# Designing a minibinder for glycine cleavage system H protein

The target is glycine cleavage system H protein from Actinomycetota.

Target sequence: MLGRGDPDRSVPATAPRSPWYVAADARRKHADSVDGRKTQVTEASLPEDLRYTREHEWVLKSGDSTVRIGITDYAQRQLNDVVFVQLPDVGKKVTAGEPFGEVESTKSVSDIFAPVNGTISALNEALSDSPELVNTDPYSGGWLVEIAVADAGSLDEALGGMLGAAEYREIIGDE

Starting binder: IRPRQPKSRAGRLAFRAKMRRRYLKALATYEEILRRIREGEATPENFKLLRNTALRMAVWARFAQ

Co-folded model of the target and the binder:
């Protein structure tokens, strides 16, 4: 009986060290785990509605006091194939400019930096089973965490200090 | 995002030890997934887990050197 016999869902719980992943929200789904972005990457298409950091992270305002974070297409190309992402627990406090997690690829183990002060409010659970989303869908399905900031004014001020797409394009063009 | 580059001897030893522990855990995971497949659970999910685990083992073994 192929694929139907024993639905043993016991993923070896010790492989990735993300505690929240063990909570088994793995049904986050297949619906958006598919490709679909390869060609636009070459066009240097940087979403205009994102803010960017010099650490090659993008920041999306996802609520009045929350942001979603990921790494840019430029960064994922420098990393090569991502095999593992280690993220802190929901509730962990983070400090702007300090590392809070890791992206591990065939090329390197790299630190991810917090773009704002705040508290981790959500993790991308799909990355436990599908870390390649960081490569194939960096601006959408490959997101990493959400961060809750103390208040909307503080968040808007922090976002205003970040790079827009045109400014970020200059940064990566100089490299 | 920046590549991690420990500078001190103690930092390099700690990094390698961390990678070795991850490798050993992944090896145990790999063997368990193989055992389940041999016992009849040859599902797409288990093959994907096996592939992901093998990739991580290769990476962590290299970084443990």
């Amino acid at each position: 009986m192929l694929g139907r016999g024993d639905p043993d869902r016991s993923v070896p719980a010790t492989a990735p060290r993300s505690p929240w992943y063990v909570a088994a929200d793995a049904r986050r789904k297949h619906a958006d785990s598919v490709d679909g972005r390869k060609t636009q990457v070459t066009e240097a298409s940087l979403p205009e509605d994102l803010r960017y950091t010099r650490e090659h992270e993008w920041v999306l305002k996802s609520g009045d006091s929350t942001v979603r974070i990921g790494i840019t297409d430029y960064a994922q190309r420098q990393l090569n194939d991502v095999v593992f992402v280690q993220l802190p627990d929901v509730g962990k406090k983070v400090t702007a400019g300090e590392p809070f997690g890791e992206v591990e690829s065939t090329k390197s183990v790299s630190d991810i930096f917090a773009p704002v002060n705040g508290t981790i409010s959500a993790l991308n659970e799909a990355l436990s089973d599908s870390p390649e989303l960081v490569n194939t869908d960096p601006y959408s399905g490959g997101w990493l965490v959400e961060i809750a900031v103390a208040d909307a004014g503080s968040l808007d001020e922090a976002l205003g200090g970040m790079l827009g797409a045109a400014e970020y394009r200059e940064i990566i063009g100089d490299e | 995002i920046r590549p991690r580059q420990p500078k001190s001897r103690a930092g390099r030893l700690a990094f390698r030890a961390k990678m070795r522990r991850r490798y050993l855990k992944a090896l145990a995971t790999y063997e368990e997934i193989l055992r389940r497949i041999r016992e009849g659970e040859a599902t797409p999910e288990n093959f994907k887990l096996l592939r992901n685990t093998a990739l991580r083992m290769a990476v962590w073994a290299r970084f443990a050197q």

Structures and outcomes alike are predictions based on a modelled interface, not measurements.

## 1. Arg62His

Q: What happens when the binder's second helix takes the mutation Arg62His?

A: The prediction is essentially unchanged, and the starting design remains the running best. Arg62 hydrogen-bonds to the backbone of target Thr106, whereas histidine finds no lasting partner and the binder shifts. That bond appears to be dispensable.

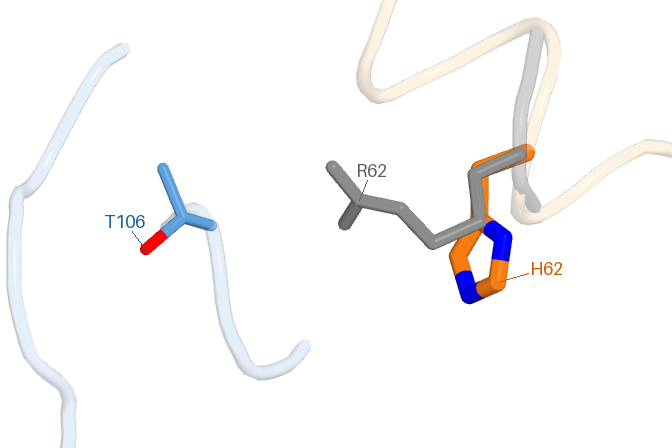
Arg62His beside target Thr106, with the old side chain gray, the new one orange and the target blue. Only one of the repeated predictions is pictured each time, with dashes for its possible hydrogen bonds; the text follows the consensus of the predictions, so the two can differ.

## 2. Phe63Arg

Q: How does Phe63Arg, one position along, fare?

A: It comes out far ahead in the prediction and becomes the running best. Phe63 rests against target Lys107, Ser108 and Val109. Arginine still lies against the last two, and adds a salt bridge to target Glu104 and a hydrogen bond to the Ser105 backbone. As the binder resettles, its Arg22 replaces its Arg56 against target Phe84, and its Leu49 meets target Asp129. Arginine probably suits this spot because its long stem can pack while its charged tip reaches polar partners.

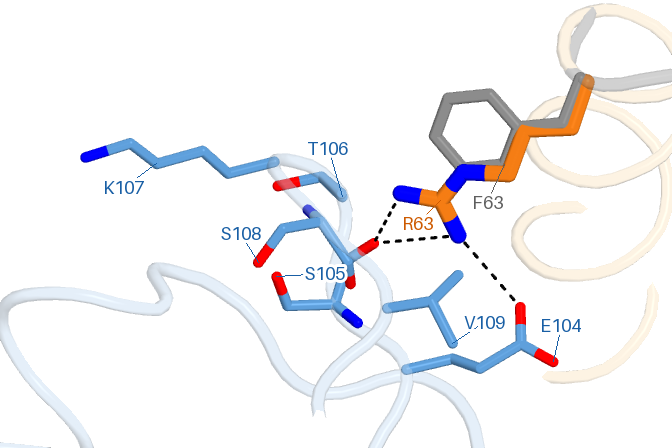
Phe63Arg with target Glu104 through Val109, the old binder overlaid on the new pose.

## 3. Trp60Phe

Q: What does a smaller ring, Trp60Phe, do in the second helix?

A: The mutant is predicted to be about level with the running best and is not kept. Trp60 touches target Phe84 and Glu104 and hydrogen-bonds to the latter. Phenylalanine retains only the packing against Glu104. The binder moves and trades other contacts, with its Arg56 returning to target Phe84, which may compensate.

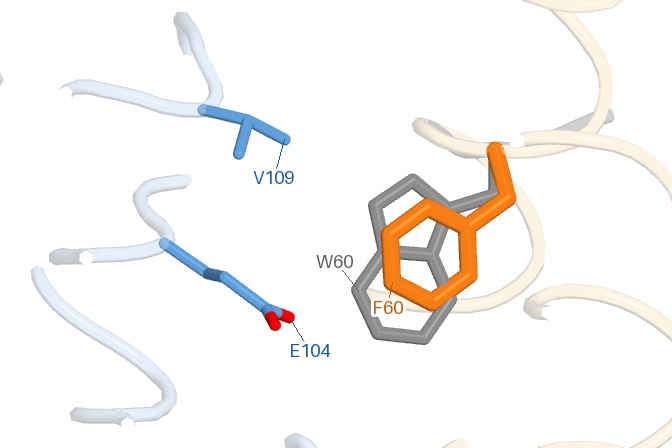
Trp60Phe with target Glu104 and Val109, the old binder overlaid on the new pose.

## 4. Trp60Tyr

Q: And what of Trp60Tyr, a ring with a hydroxyl?

A: This is a predicted loss, so tryptophan stays. Tyrosine both packs against target Glu104 and hydrogen-bonds to it, but misses Phe84. In the altered pose, binder Arg56 leaves the backbones of target Val83 and Ser128 for Phe84 and Glu104. These contacts do not clearly explain why tyrosine fares worse than phenylalanine.

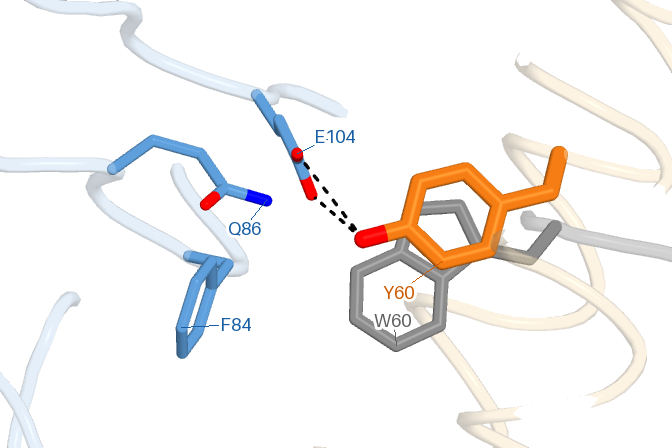
Trp60Tyr with target Phe84, Gln86 and Glu104.

## 5. Arg22His

Q: Turning to the first helix, what follows from Arg22His?

A: It is expected to hurt badly and is set aside. Arg22 forms salt bridges with target Glu102 and Glu104, hydrogen-bonds to Gln86 and leans on Phe84. Histidine only grazes Gln86 and Glu104. Shorter and mostly uncharged, it presumably cannot span the two acids.

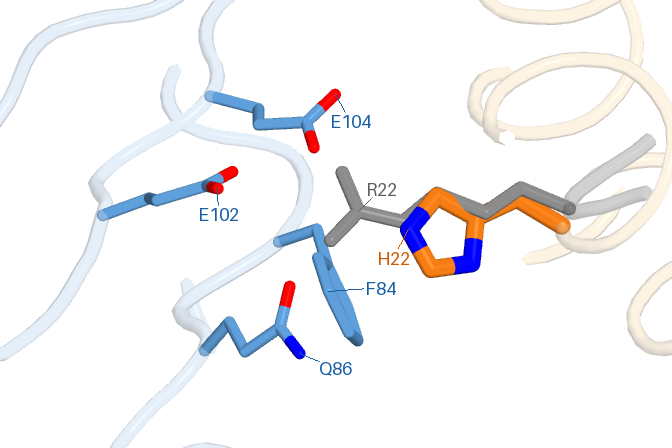
Arg22His with target Phe84, Gln86, Glu102 and Glu104.

## 6. Trp60Gln

Q: Where does Trp60Gln, with no ring at all, leave the design?

A: It comes out ahead in the prediction, and Gln60 joins Arg63 in the running best. Glutamine gives up target Phe84 but preserves the hydrogen bond and packing with Glu104. Binder Met19 now reaches Glu104 too, while binder Arg56 exchanges target Val83 and Ser128 for Phe84. A slim, neutral side chain may fit more comfortably here. The hydrogen bond alone cannot be the reason, since tyrosine also makes it.

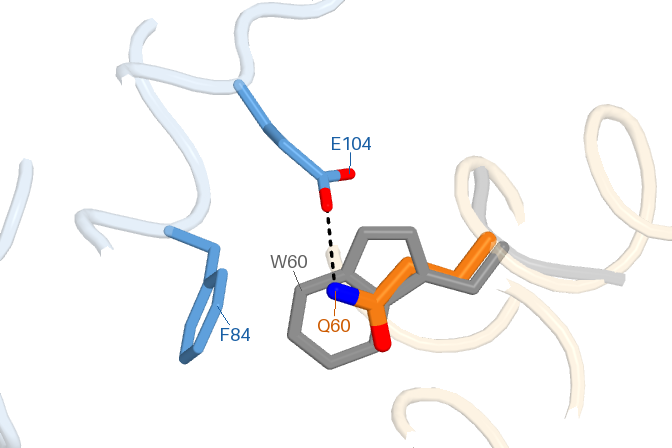
Trp60Gln with target Phe84 and Glu104, the old binder overlaid on the new pose.

## 7. Arg56Tyr

Q: One helical turn away, how does Arg56Tyr compare?

A: It falls far behind in the prediction, and Arg56 is retained. The arginine lies against target Phe84, where another aromatic ring might seem at home. The mutant cannot be placed reliably on the target, however, so there are no trustworthy new contacts to explain the loss.

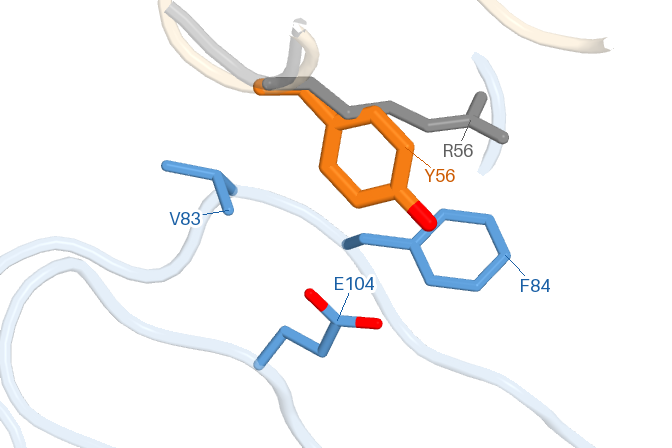
Arg56Tyr with target Val83, Phe84 and Glu104, the mutant overlaid on the earlier design's pose.

## 8. Gln60Arg

Q: What if Gln60Arg adds a positive charge to the second helix?

A: The predicted loss is large, so glutamine stays. Arginine makes a salt bridge to target Glu104 in place of glutamine's hydrogen bond and packing. But the binder moves, parting its Met19, Arg22 and Asn52 from target Glu104, Phe84 and Glu132, respectively. Glu104 already pairs with binder Arg22 and Arg63, and another bulky cation may crowd them. A new salt bridge need not improve the whole interface.

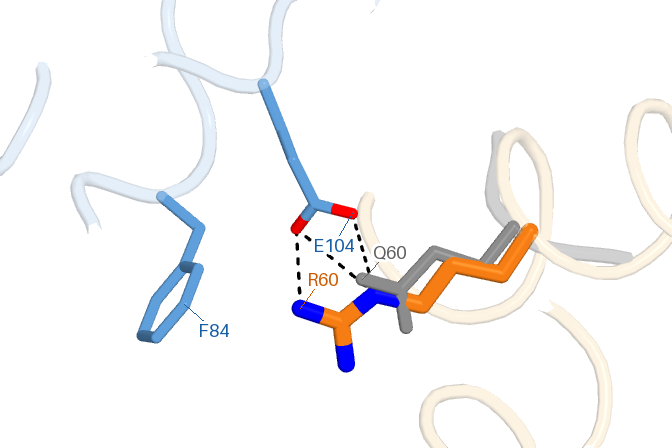
Gln60Arg with target Phe84 and Glu104, the old binder overlaid on the new pose.

## 9. Arg2Pro

Q: How does the binder's N-terminal loop respond to Arg2Pro?

A: The mutation is expected to hurt and is dropped. Arg2 has a salt bridge to target Glu55, packing against Phe113 and a backbone-to-backbone hydrogen bond with Asp111. Proline merely brushes target Ser110, and binder Ile1 loses its hydrogen bonds to target Glu55 and Glu57. Proline lacks both a charge and a backbone NH, and it restricts the chain's shape, any of which could contribute.

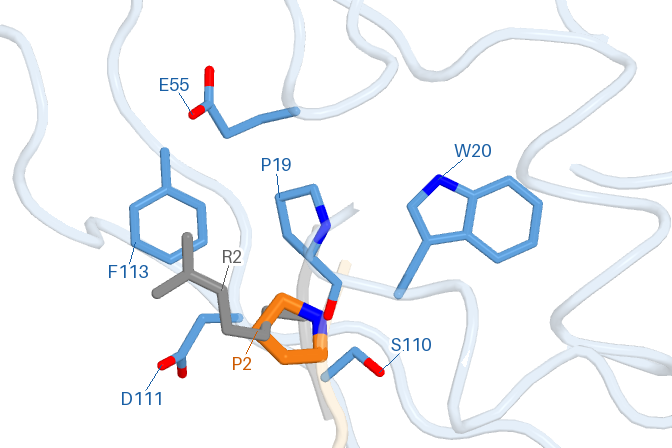
Arg2Pro with target residues including Glu55, Ser110, Asp111 and Phe113.

## 10. Pro3Phe

Q: What about replacing the loop's neighbouring proline, with Pro3Phe?

A: The prediction hardly moves, and the running best stands. Pro3 only skims target Ser108, Val109 and Ser110, while phenylalanine settles against Ser108. Meanwhile binder Ile1 trades target Val103 and Ser110 for Ala75. The ring seems to redistribute the packing without improving it.

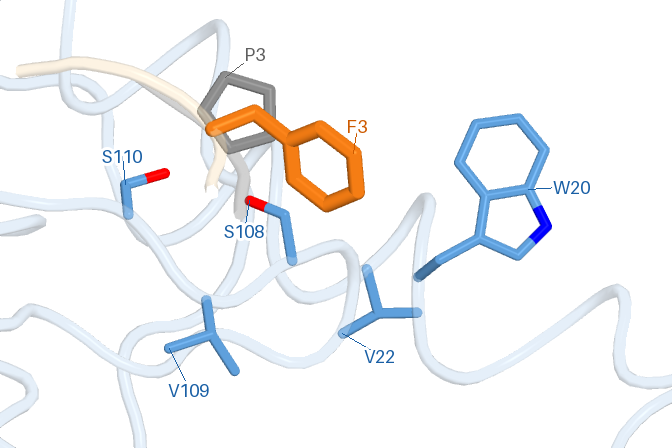
Pro3Phe with target Trp20, Val22, Ser108, Val109 and Ser110.

## 11. Lys18His

Q: Back in the first helix, what is the effect of Lys18His?

A: The mutant comes out far behind in the prediction and is not carried forward. Lys18 forms a salt bridge with target Glu102. Histidine scarcely reaches that acid, and the binder changes position. Lysine's length and dependable positive charge are probably what the site needs.

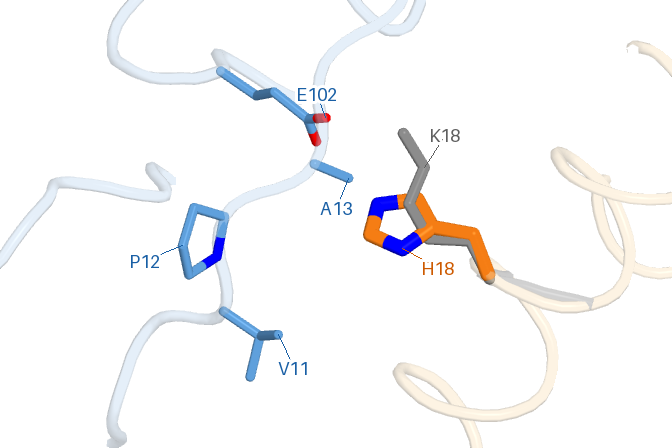
Lys18His with target Val11, Pro12, Ala13 and Glu102, the old binder overlaid on the new pose.

## 12. Ile1Trp

Q: What does Ile1Trp do at the very start of the chain?

A: It brings a predicted loss, leaving Ile1 in place. Isoleucine nestles among target Ile71, Leu79, Val103 and Ser110, while its backbone hydrogen-bonds to Glu55 and Glu57. Tryptophan keeps Glu55, Leu79 and Ser110 and picks up Ala75 and Gln78, but loses Ile71, Val103 and the Glu57 bond. The broad ring may be too large to sit where the branched side chain does.

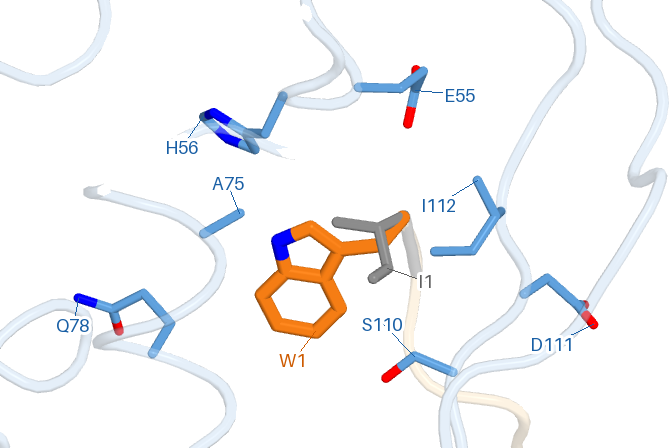
Ile1Trp with target residues including Glu55, Ala75, Gln78 and Ser110.

## 13. Asn52Leu

Q: How does Asn52Leu, a switch from polar to hydrophobic in the second helix, turn out?

A: It is roughly a predicted tie, so Asn52 remains. Asparagine hydrogen-bonds to target Glu132 and the Asp129 backbone, whereas leucine packs against target Val83 and Pro131. Binder Lys48 takes up a bond to the Asp129 backbone, and binder Arg56 gains one to the Val83 backbone. The two arrangements appear to serve about equally well.

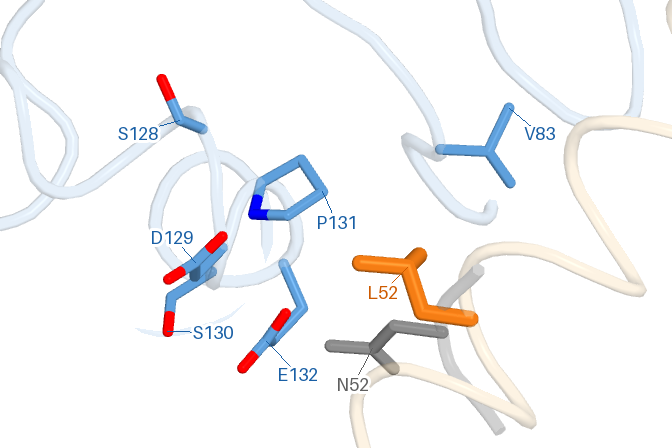
Asn52Leu with target Val83 and Ser128 through Glu132.

## 14. Arg4Ala

Q: What happens when Arg4Ala trims a side chain in the N-terminal loop?

A: No real change is predicted, and the running best keeps Arg4. The salt bridges to target Glu102 and Asp111 disappear, but the backbone-to-backbone hydrogen bond with target Val109 survives, and binder Arg2 gains packing against target Glu55. The main chain may matter more than the charge here.

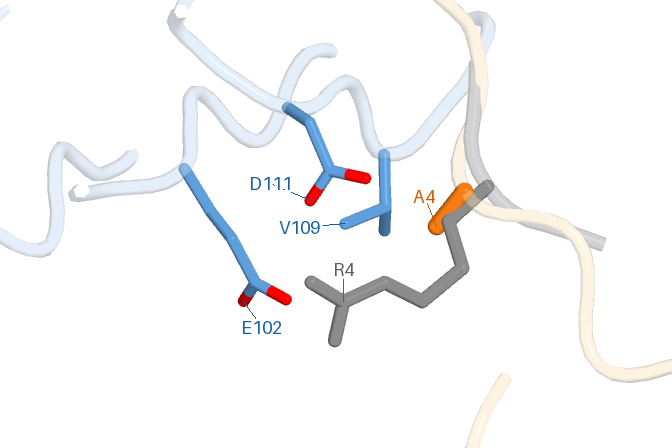
Arg4Ala with target Glu102, Val109 and Asp111.

## 15. Lys18Tyr

Q: How does the first helix take Lys18Tyr?

A: The mutation is expected to hurt greatly, and lysine stays. Tyrosine reaches target Glu102, replacing the salt bridge with packing and a hydrogen bond. Binder Met19 also loses touch with target Glu104, and binder Asn52 loses its bond to target Glu132. Taken with histidine, this suggests that position 18 needs a positive charge, beyond simple contact with the acid.

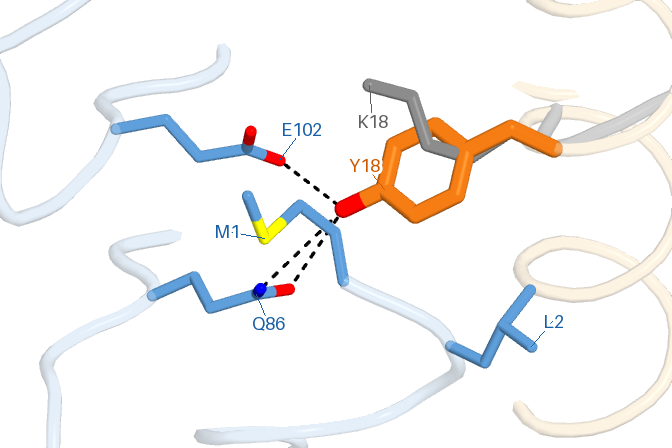
Lys18Tyr with target Met1, Leu2, Gln86 and Glu102, the old binder overlaid on the new pose.

## 16. Val59Ala

Q: What comes of Val59Ala in the second helix?

A: The prediction is much the same, and the mutation is not adopted. Valine sits against target Val83 and Thr106, while alanine only just meets Val83. Binder Leu55 also loses Val83, and binder Arg63 loses its salt bridge to target Glu104. The contacts do not explain why this costs so little.

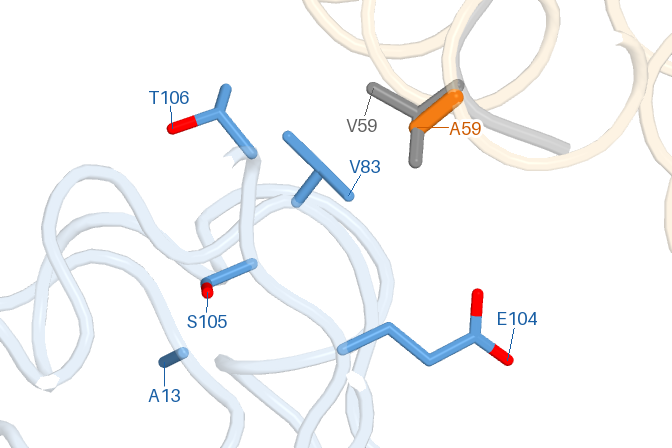
Val59Ala with target Ala13, Val83, Glu104, Ser105 and Thr106.

## 17. Arg22Gln

Q: How does Arg22Gln, a neutral amide in the first helix, compare?

A: It trails far behind in the prediction, so Arg22 stays. The salt bridges to target Glu102 and Glu104 vanish, the binder moves, and glutamine makes only glancing contact with target Phe84 and Gln86. As with histidine, a polar group without arginine's reach and charge appears insufficient.

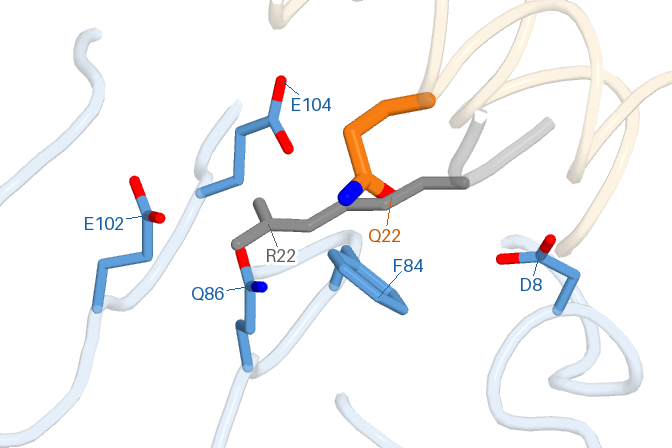
Arg22Gln with target Asp8, Phe84, Gln86, Glu102 and Glu104.

## What this target wants from a binder

The best design overall carries Phe63Arg and Trp60Gln and comes out far ahead of the start in the prediction, with a confidently modelled interface.

Final binder: IRPRQPKSRAGRLAFRAKMRRRYLKALATYEEILRRIREGEATPENFKLLRNTALRMAVQARRAQ

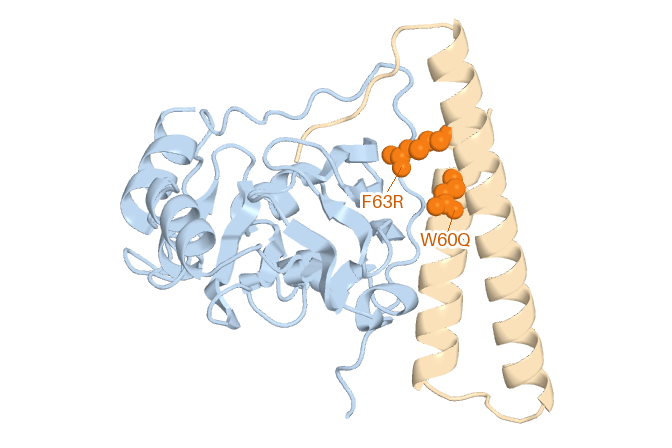
The whole final complex, with the target pale blue, the binder pale orange and the side chains from Phe63Arg and Trp60Gln as orange spheres.

Above all, the predictions favor long, positively charged side chains placed around target Glu102 and Glu104. Binder Lys18 pairs with the first, Arg63 with the second, and Arg22 spans both. Every replacement tried at 18 or 22 brings a large predicted loss. Placement seems to matter more than total charge, since binder position 60 does best with neutral glutamine, and Arg4 can lose its salt bridges at little predicted cost.

In the binder's N-terminal loop, the predictions favor backbone hydrogen bonds to the target, a branched hydrophobic side chain at position 1 against target Ile71, Leu79 and Val103, and arginine over proline at position 2. They also strongly prefer arginine to tyrosine at binder position 56, beside target Phe84, though the reason is uncertain.

Binder positions 3, 4, 52, 59 and 62 each tolerate the one mutation tried, without a predicted gain. The choices to avoid, according to the predictions, are uncharged residues at 18 and 22, tyrosine or arginine at 60, tyrosine at 56, proline at 2 and a bulky tryptophan at 1.